Changing a nanobody against a DUF4440 protein

The surface this nanobody covers is a stretch of strands, bordered by helix and loops, on a DUF4440 domain-containing protein from Bacillales. Aromatic and aliphatic side chains lie there among acidic residues and arginines. All structures and effects on binding described here are computed, not measured.

Target sequence: MNFERTHDAFIKDWQEAMHSGDTTKLENMTDDYTVVFYDENVLEPATFTKAEAIAGMRSSAADLKGMKKRFDDRVISMKTETRAVVFYRMHIIHEGRSLAELFTIEHWTEEEGQWLLAAEIQQRVR

Starting nanobody: DVQLQESGGGLVQAGGSLRLSCAASGSIVLFFQVGWWRQAPGKEREFVARITIGGLIDLADSVKGRFTISIDSAENTLALQMNRLKPEDTAVYYCFADTRRDYWGQGTQVTVSS

Co-folded model of the target and the binder:
């Protein structure tokens, strides 16, 4: 499967989740999936397990229902036929204003014919 | 301007529990992050816990397993449930929130006696 189409669907699934509050379609992650979060207000980066990331994603989608995510300047870099890295700037938009901007790096891997999110790095941008 | 008001501090014996609350004048779910910092006498203010707009919850190592942070969207409050309190948790606890700038409450005293 063309990975770009997979990632386009992931972006669309995010928009649907922000509308519905249901993140189930976004939760296709490897067993050892992690998120690393960098913010200038705290010296050490925070690291989150798959379970923590899913819980946060579900809570956030419920709390921000009706808001939009905007994915700017996306770059897809295929590392192998089964591994991809994606870069983008993500905004959370409420009433036409950006509440948050995150520079995001995603690591993806294909397992048994399905692309899975393997890792995510987020940097807060002000 | 956003105003933050802490409540729920007090005196408690070691091993006890307290629940801090922070009320905000603006919608709390619209901040990039909200959380708690604390400052003991003679020490620098230190990070305790936060929730990001993406829903990630980050706790300082010293409080993991003892403290829980949460948002009550209906009441528009941030809470910190503090269990198994130790004398070293004694501090002024500050609510904070940020989006384009940082906002801080005036603080609430937590004193844990032996």
């Amino acid at each position: 499967m063309n990975f770009e189409r997979t990632h386009d669907a992931f972006i669309k699934d995010w928009q649907e989740a922000m509308h519905s509050g249901d993140t189930t379609k976004l939760e296709n992650m490897t067993d050892d999936y992690t998120v690393v979060f960098y913010d200038e207000n705290v010296l050490e980066p925070a690291t989150f397990t798959k379970a923590e990331a899913i819980a946060g994603m579900r809570s956030s989608a419920a709390d921000l229902k009706g808001m939009k995510k905007r994915f700017d300047d996306r770059v897809i870099s295929m590392k192998t036929e089964t591994r991809a890295v994606v870069f983008y700037r993500m905004h959370i938009i409420h009433e036409g204003r950006s509440l948050a901007e995150l520079f995001t790096i995603e690591h993806w891997t294909e397992e048994e014919g399905q692309w899975l999110l393997a890792a995510e790095i987020q940097q807060r941008v002000r | 301007d956003v105003q933050l008001q802490e409540s729920g501090g007090g005196l408690v014996q070691a091993g006890g529990s307290l629940r801090l609350s922070c009320a905000a004048s603006g919608s709390i779910v619209l901040f990039f992050q909200v959380g708690w910092w604390r400052q003991a006498p003679g020490k620098e203010r230190e990070f305790v816990a936060r929730i990001t707009i993406g829903g990630l919850i980050d706790l300082a190592d010293s409080v993991k397993g003892r403290f829980t942070i949460s948002i009550d969207s209906a009441e528009n409050t941030l809470a910190l449930q503090m269990n198994r309190l130790k004398p070293e948790d004694t501090a002024v606890y500050y609510c904070f929130a940020d989006t384009r700038r940082d906002y801080w409450g005036q603080g609430t005293q937590v004193t844990v006696s032996s």

Residues are numbered sequentially along each chain, with no antibody numbering scheme. Each step changes the incumbent, the best design so far, and is compared with it.

Step 1. The binder's L56, in CDR2, rests against target F48. What does L56F do to that contact? Result: the modelled interaction gets much weaker, and the starting design stays. The variant cannot be placed reliably on the target, so its contacts are unknown. A rigid ring may need more room than this spot offers.

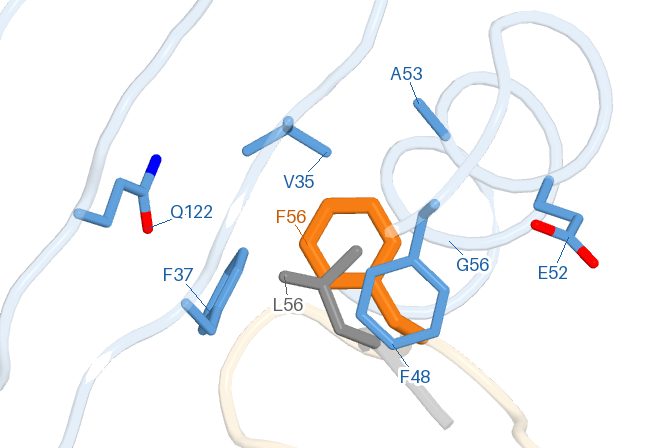
L56F near target F37 and F48, with the old side chain gray, the new one orange and target residues blue. In every panel, a dashed line is a polar contact in that particular model; the description keeps to bonds found in a majority of the models.

Step 2. The binder's F32, in CDR1, lies against target F37, A100, L102 and R124. What if it gains a hydroxyl while L56, beside target F48, again becomes aromatic, giving F32Y/L56F? Result: predicted binding is greatly reduced, again with no dependable pose, and neither change is kept. L56F did as much alone, so we learn little about the tyrosine.

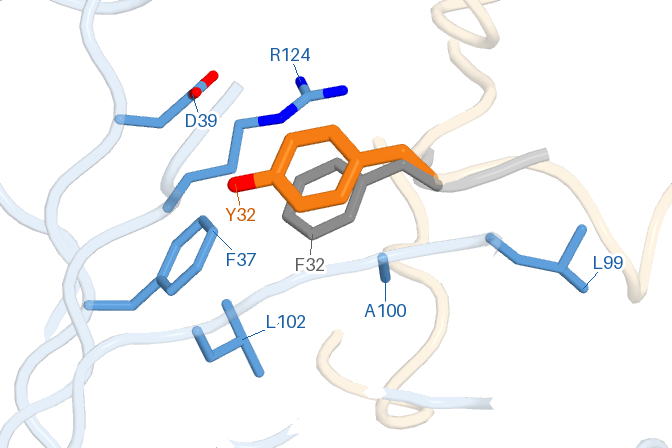
F32Y, laid onto the earlier design's pose, near target F37, A100, L102 and R124.

Step 3. The binder's T52, in CDR2, touches target F37. How does T52I, which keeps the branching but removes the hydroxyl, compare? Result: the modelled interface improves, and this design becomes the incumbent. I52 reaches both F37 and F48 of the target, and binder F32 adds a contact with target I92. Covering two aromatic rings with a nonpolar side chain probably outweighs the losses elsewhere, which include hydrogen bonds to target S60 and N41.

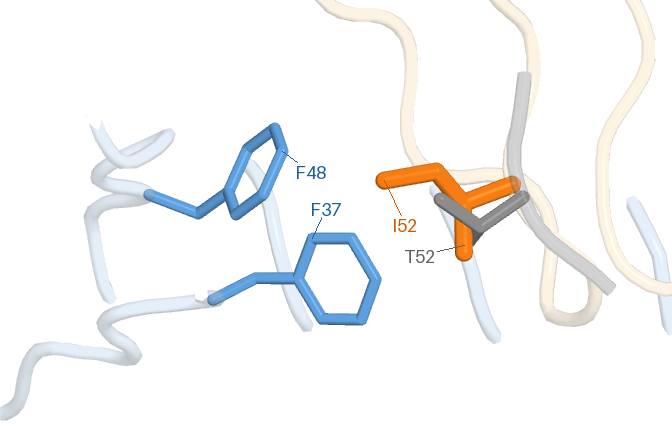
T52I beside target F37 and F48.

Step 4. The binder's D58 sits against target A46, while its D98, in CDR3, forms a salt bridge with target R124 but lies near the like charge of target D39. What follows from D58E/D98S? Result: the predicted effect is strongly negative, and both changes are dropped. E58 still meets A46, and S98 of the binder hydrogen-bonds to R124 in place of the salt bridge. This step cannot divide the blame between them.

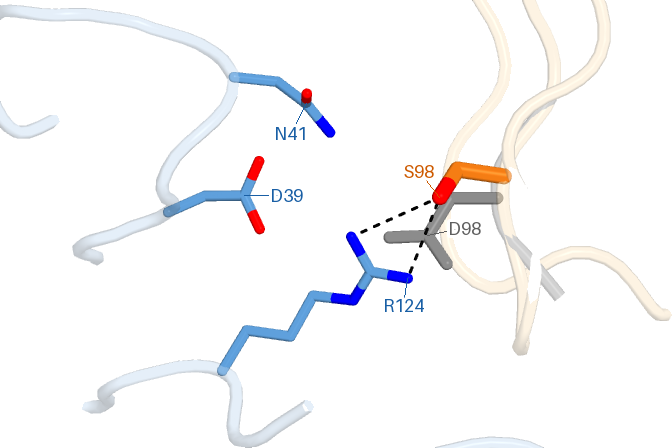
D98S among target D39, N41 and R124.

Step 5. Can the binder's D58, next to target A46, be exchanged for a neutral, branched residue, as in D58T? Result: the modelled interface deteriorates sharply, so the aspartate stays. T58 only grazes target A46 and F48, and binder I52 loses its contact with F48. The aspartate's shape may help seat CDR2 on this patch.

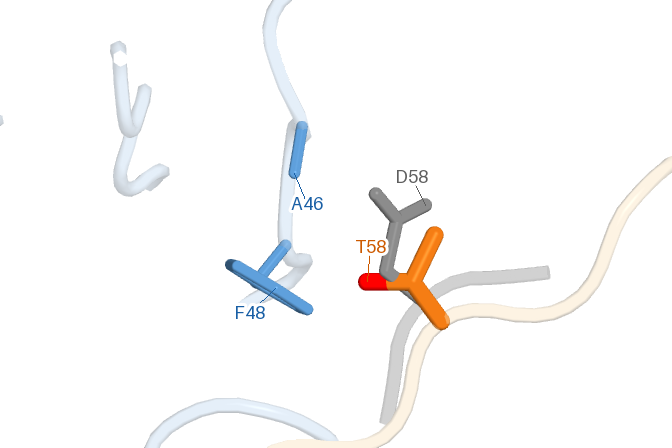
D58T near target A46 and F48.

Step 6. In CDR1, the binder's V29 touches target D63, and its F32 covers target F37, I92, A100, L102 and R124. What happens when V29F/F32G moves the ring along the loop? Result: predicted binding is reduced, and the incumbent holds. Neither new residue keeps a consistent contact, although binder L30 now meets target D63 and L64, and binder F31 meets target M67. Emptying position 32 is a plausible cause, but the two changes are not separated.

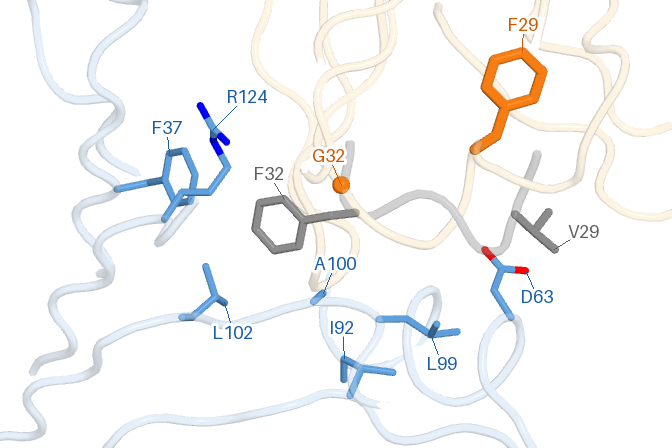
V29F/F32G with target F37, D63, A100, L102 and R124.

Step 7. The binder's F32 still covers that patch around target L102, and its R100, in CDR3, is close to another positive charge, target R97. What do you expect from F32Y/R100Q? Result: the modelled interaction gets stronger, and both changes are carried forward. Y32 keeps target A100, L102 and R124, while binder L56 picks up target F37. Binder Q100 and T99 hydrogen-bond to the backbone of target S98 and L99, respectively, though binder R50 loses its salt bridge with target D39. Relief of charge repulsion may contribute, but neither change can be credited alone.

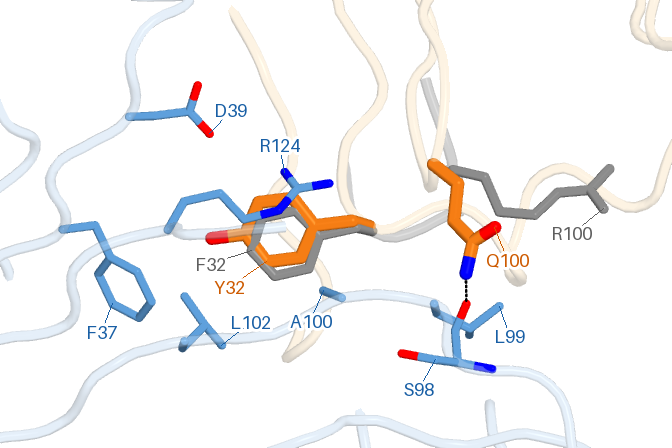
F32Y/R100Q with target S98, L99, A100, L102 and R124.

Step 8. The binder's Q100 now hydrogen-bonds to the backbone of target S98. How does an aromatic residue fare there, in Q100Y? Result: the predicted effect is negative, and glutamine remains. Y100 leans on target R97 instead, and the neighbouring bond from binder T99 to target L99 disappears. A slim, flexible amide seems to suit the edge of this strand better than a ring.

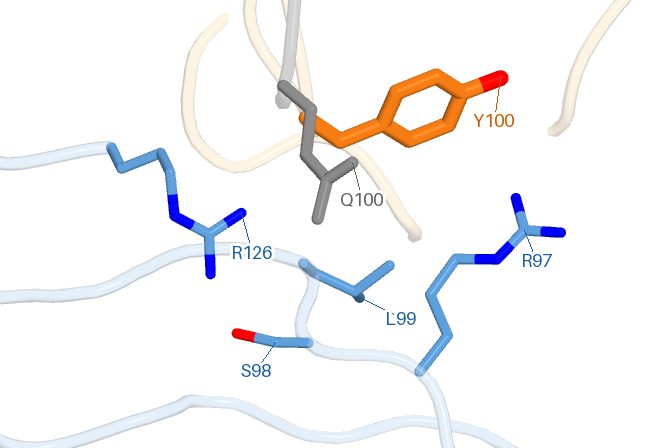
Q100Y near target R97, S98 and L99.

Step 9. The binder's Y32 lies across target A100, L102 and R124. What does trimming it with Y32A do? Result: the modelled interaction gets weaker, so tyrosine is retained. A32 reaches only R124, and binder L56 loses target F37. The salt bridge from binder R50 to target D39 returns without rescuing the design. As the glycine variant also suggests, this patch probably needs a large side chain to cover it.

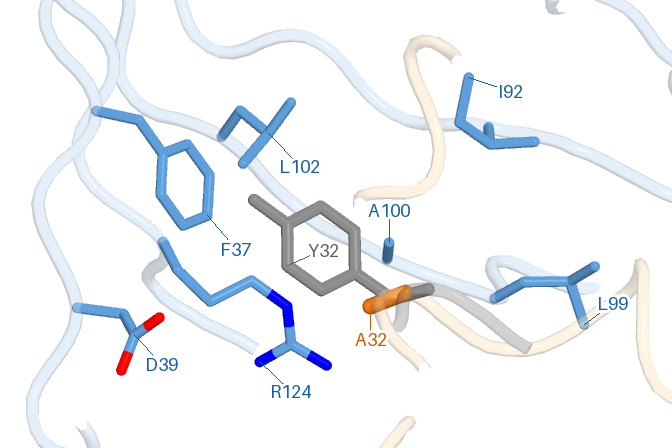
Y32A with target A100, L102 and R124.

Step 10. The binder's Q33 hydrogen-bonds to target D39. Does it matter if Q33N shortens the side chain by one carbon? Result: predicted binding is reduced, and the incumbent stays. N33 still bonds to D39, and the binder even regains links from R50 to target D39 and from the I53 backbone to target S60. The contacts do not explain this outcome.

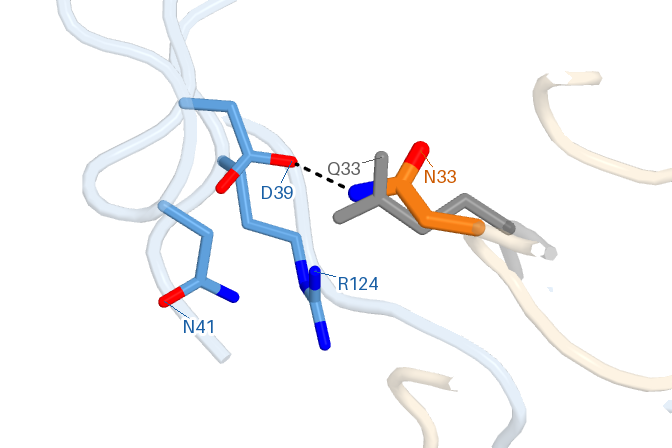
Q33N near target D39, N41 and R124.

Step 11. Return to the binder's D58, against target A46. What does D58E do by itself, keeping the charge and adding length? Result: the modelled interface deteriorates greatly, and the change is discarded. E58 still touches A46, but binder F47 loses target V42, while some contacts form elsewhere. With threonine also faring poorly, the position seems to need aspartate's particular geometry. D58E could also have been enough to account for step 4.

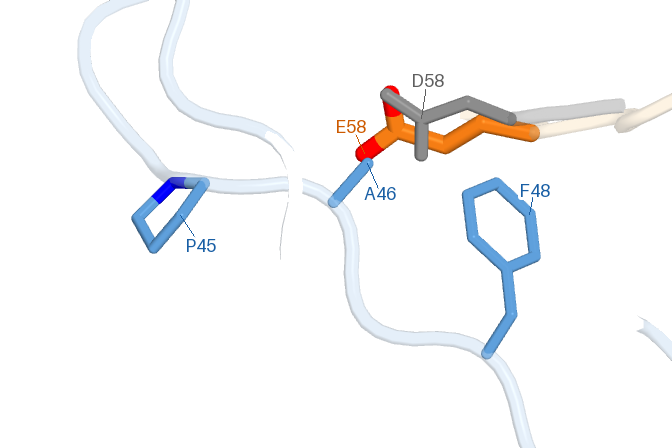
D58E beside target P45, A46 and F48.

Step 12. The binder's D98 is attracted to target R124 yet close to the acidic target D39. What if D98L replaces the charge with hydrocarbon? Result: the modelled interaction gets weaker, and leucine is not adopted. L98 rests against R124 without a salt bridge, and binder T99 loses its bond to target L99, although new contacts appear with target N41 and S60. A greasy side chain is probably ill suited to such charged surroundings.

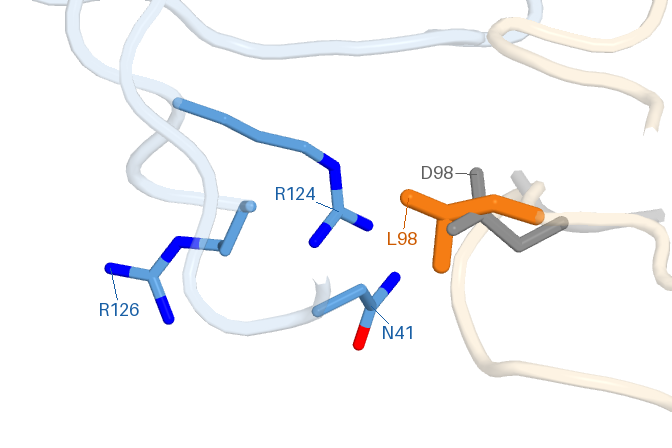
D98L near target N41, R124 and R126.

Step 13. Take the same binder D98, between target D39 and R124. How does D98N, neutral but polar and of similar shape, compare? Result: predicted binding is improved, making this the incumbent. N98 only brushes target D39, N41 and R124. Binder W37 now hydrogen-bonds to the backbone of target N41, binder F96 leans on that residue, and the binder's G54 backbone bonds to target S60, while two CDR3 bonds to the target backbone lapse. Leucine also removed the charge and gained the F96 and G54 contacts, so the likely advantage is ending the repulsion while staying small and polar.

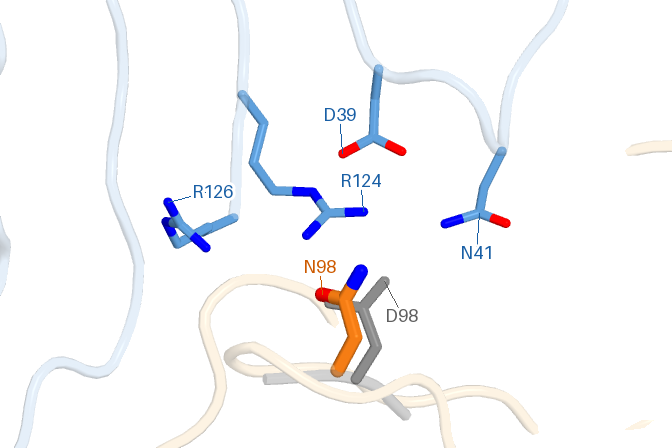
D98N among target D39, N41, R124 and R126.

Step 14. The binder's L30, in CDR1, touches target H94. What difference does the larger ring of L30F make? Result: predicted binding is essentially unchanged, so the incumbent keeps leucine. F30 touches target M67 as well as H94. The position appears to accept either hydrophobic residue, and an added contact need not bring a gain.

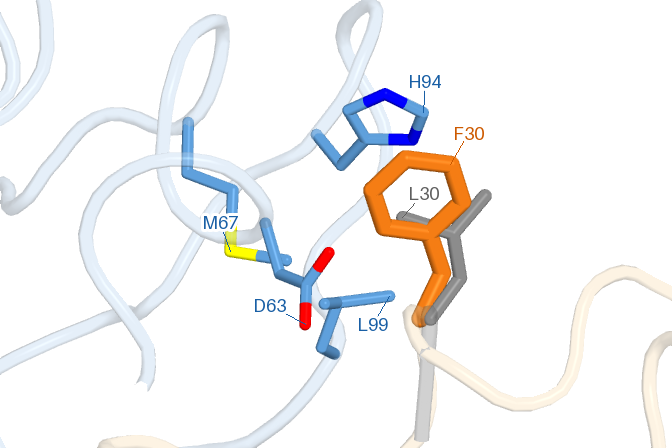
L30F near target M67 and H94.

Step 15. In CDR2, the binder's R50 lies against target V42, and its I52 against target F37 and F48. What comes of R50F/I52T? Result: the predicted effect is severely negative, and both changes are set aside. No trustworthy pose emerges. Restoring threonine undoes the favourable change of step 3, and a ring at position 50 may fit badly, but their shares are unknown.

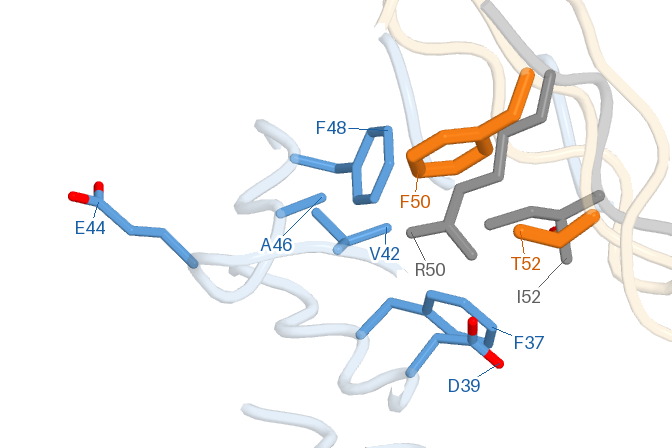
R50F/I52T with target F37, V42 and F48.

Step 16. In the incumbent, the binder's Q100 hydrogen-bonds to target S98 and lies along target R126. With an arginine so close, how does Q100D fare? Result: the modelled interface deteriorates, and glutamine stays. D100 finds no lasting partner, and binder V29 loses target D63. Aspartate is shorter and cannot donate a hydrogen bond, which may cost more than its charge can offer.

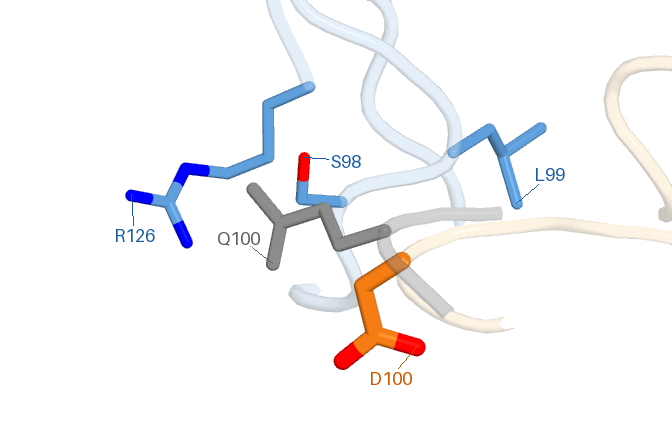
Q100D near target S98, L99 and R126.

Step 17. The binder's R50 touches target V42. Can R50Y, a ring with a polar tip, take its place? Result: predicted binding is drastically reduced, and arginine is kept. The model cannot settle on a placement. Both variants with a ring here lose their pose, suggesting that the site near the target's acidic loop prefers a flexible, positive side chain.

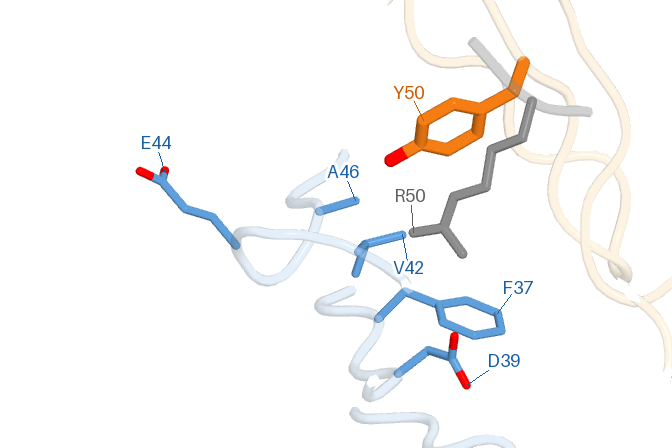
R50Y near target F37, D39, V42 and E44.

The best design overall is the one from step 13, carrying F32Y/T52I/D98N/R100Q. Its predicted binding is greatly improved over the start, and its interface is modelled with confidence.

Final nanobody: DVQLQESGGGLVQAGGSLRLSCAASGSIVLFYQVGWWRQAPGKEREFVARIIIGGLIDLADSVKGRFTISIDSAENTLALQMNRLKPEDTAVYYCFANTQRDYWGQGTQVTVSS

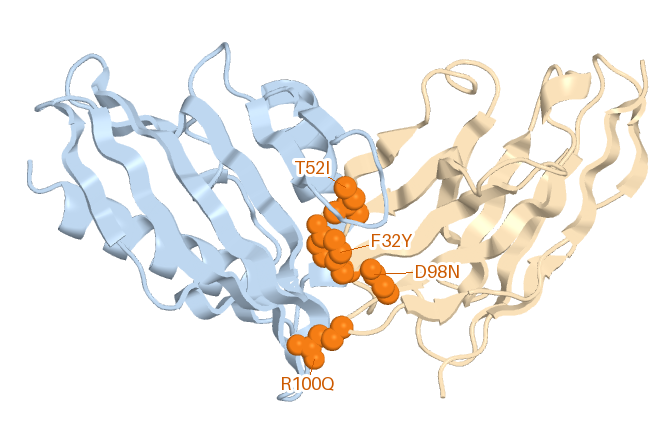
The final complex, with the target pale blue, the binder pale orange and side chains that differ from the start as orange spheres.

What, then, does this target want from a binder? The predictions favor nonpolar cover for target F37 and F48, supplied by binder I52 and L56, and an aromatic residue at binder position 32 over target A100, L102 and R124. Binder position 30, by target H94, accepts leucine or phenylalanine.

Around those patches, the predictions favor neutral amides of particular lengths in the binder: glutamine at 33 for target D39, asparagine at 98 between target D39 and R124, and glutamine at 100 for target S98. They also favor keeping binder R50 against target V42 and binder D58 against target A46.

The binder changes they disfavor most are rings at 50 or 56 and glutamate or threonine at 58. A small residue at 32, leucine at 98, and tyrosine or aspartate at 100 are also predicted to cost binding. Like charges across the interface appear best avoided at 98 and 100, but an extra salt bridge or hydrogen bond is no guarantee of a better prediction.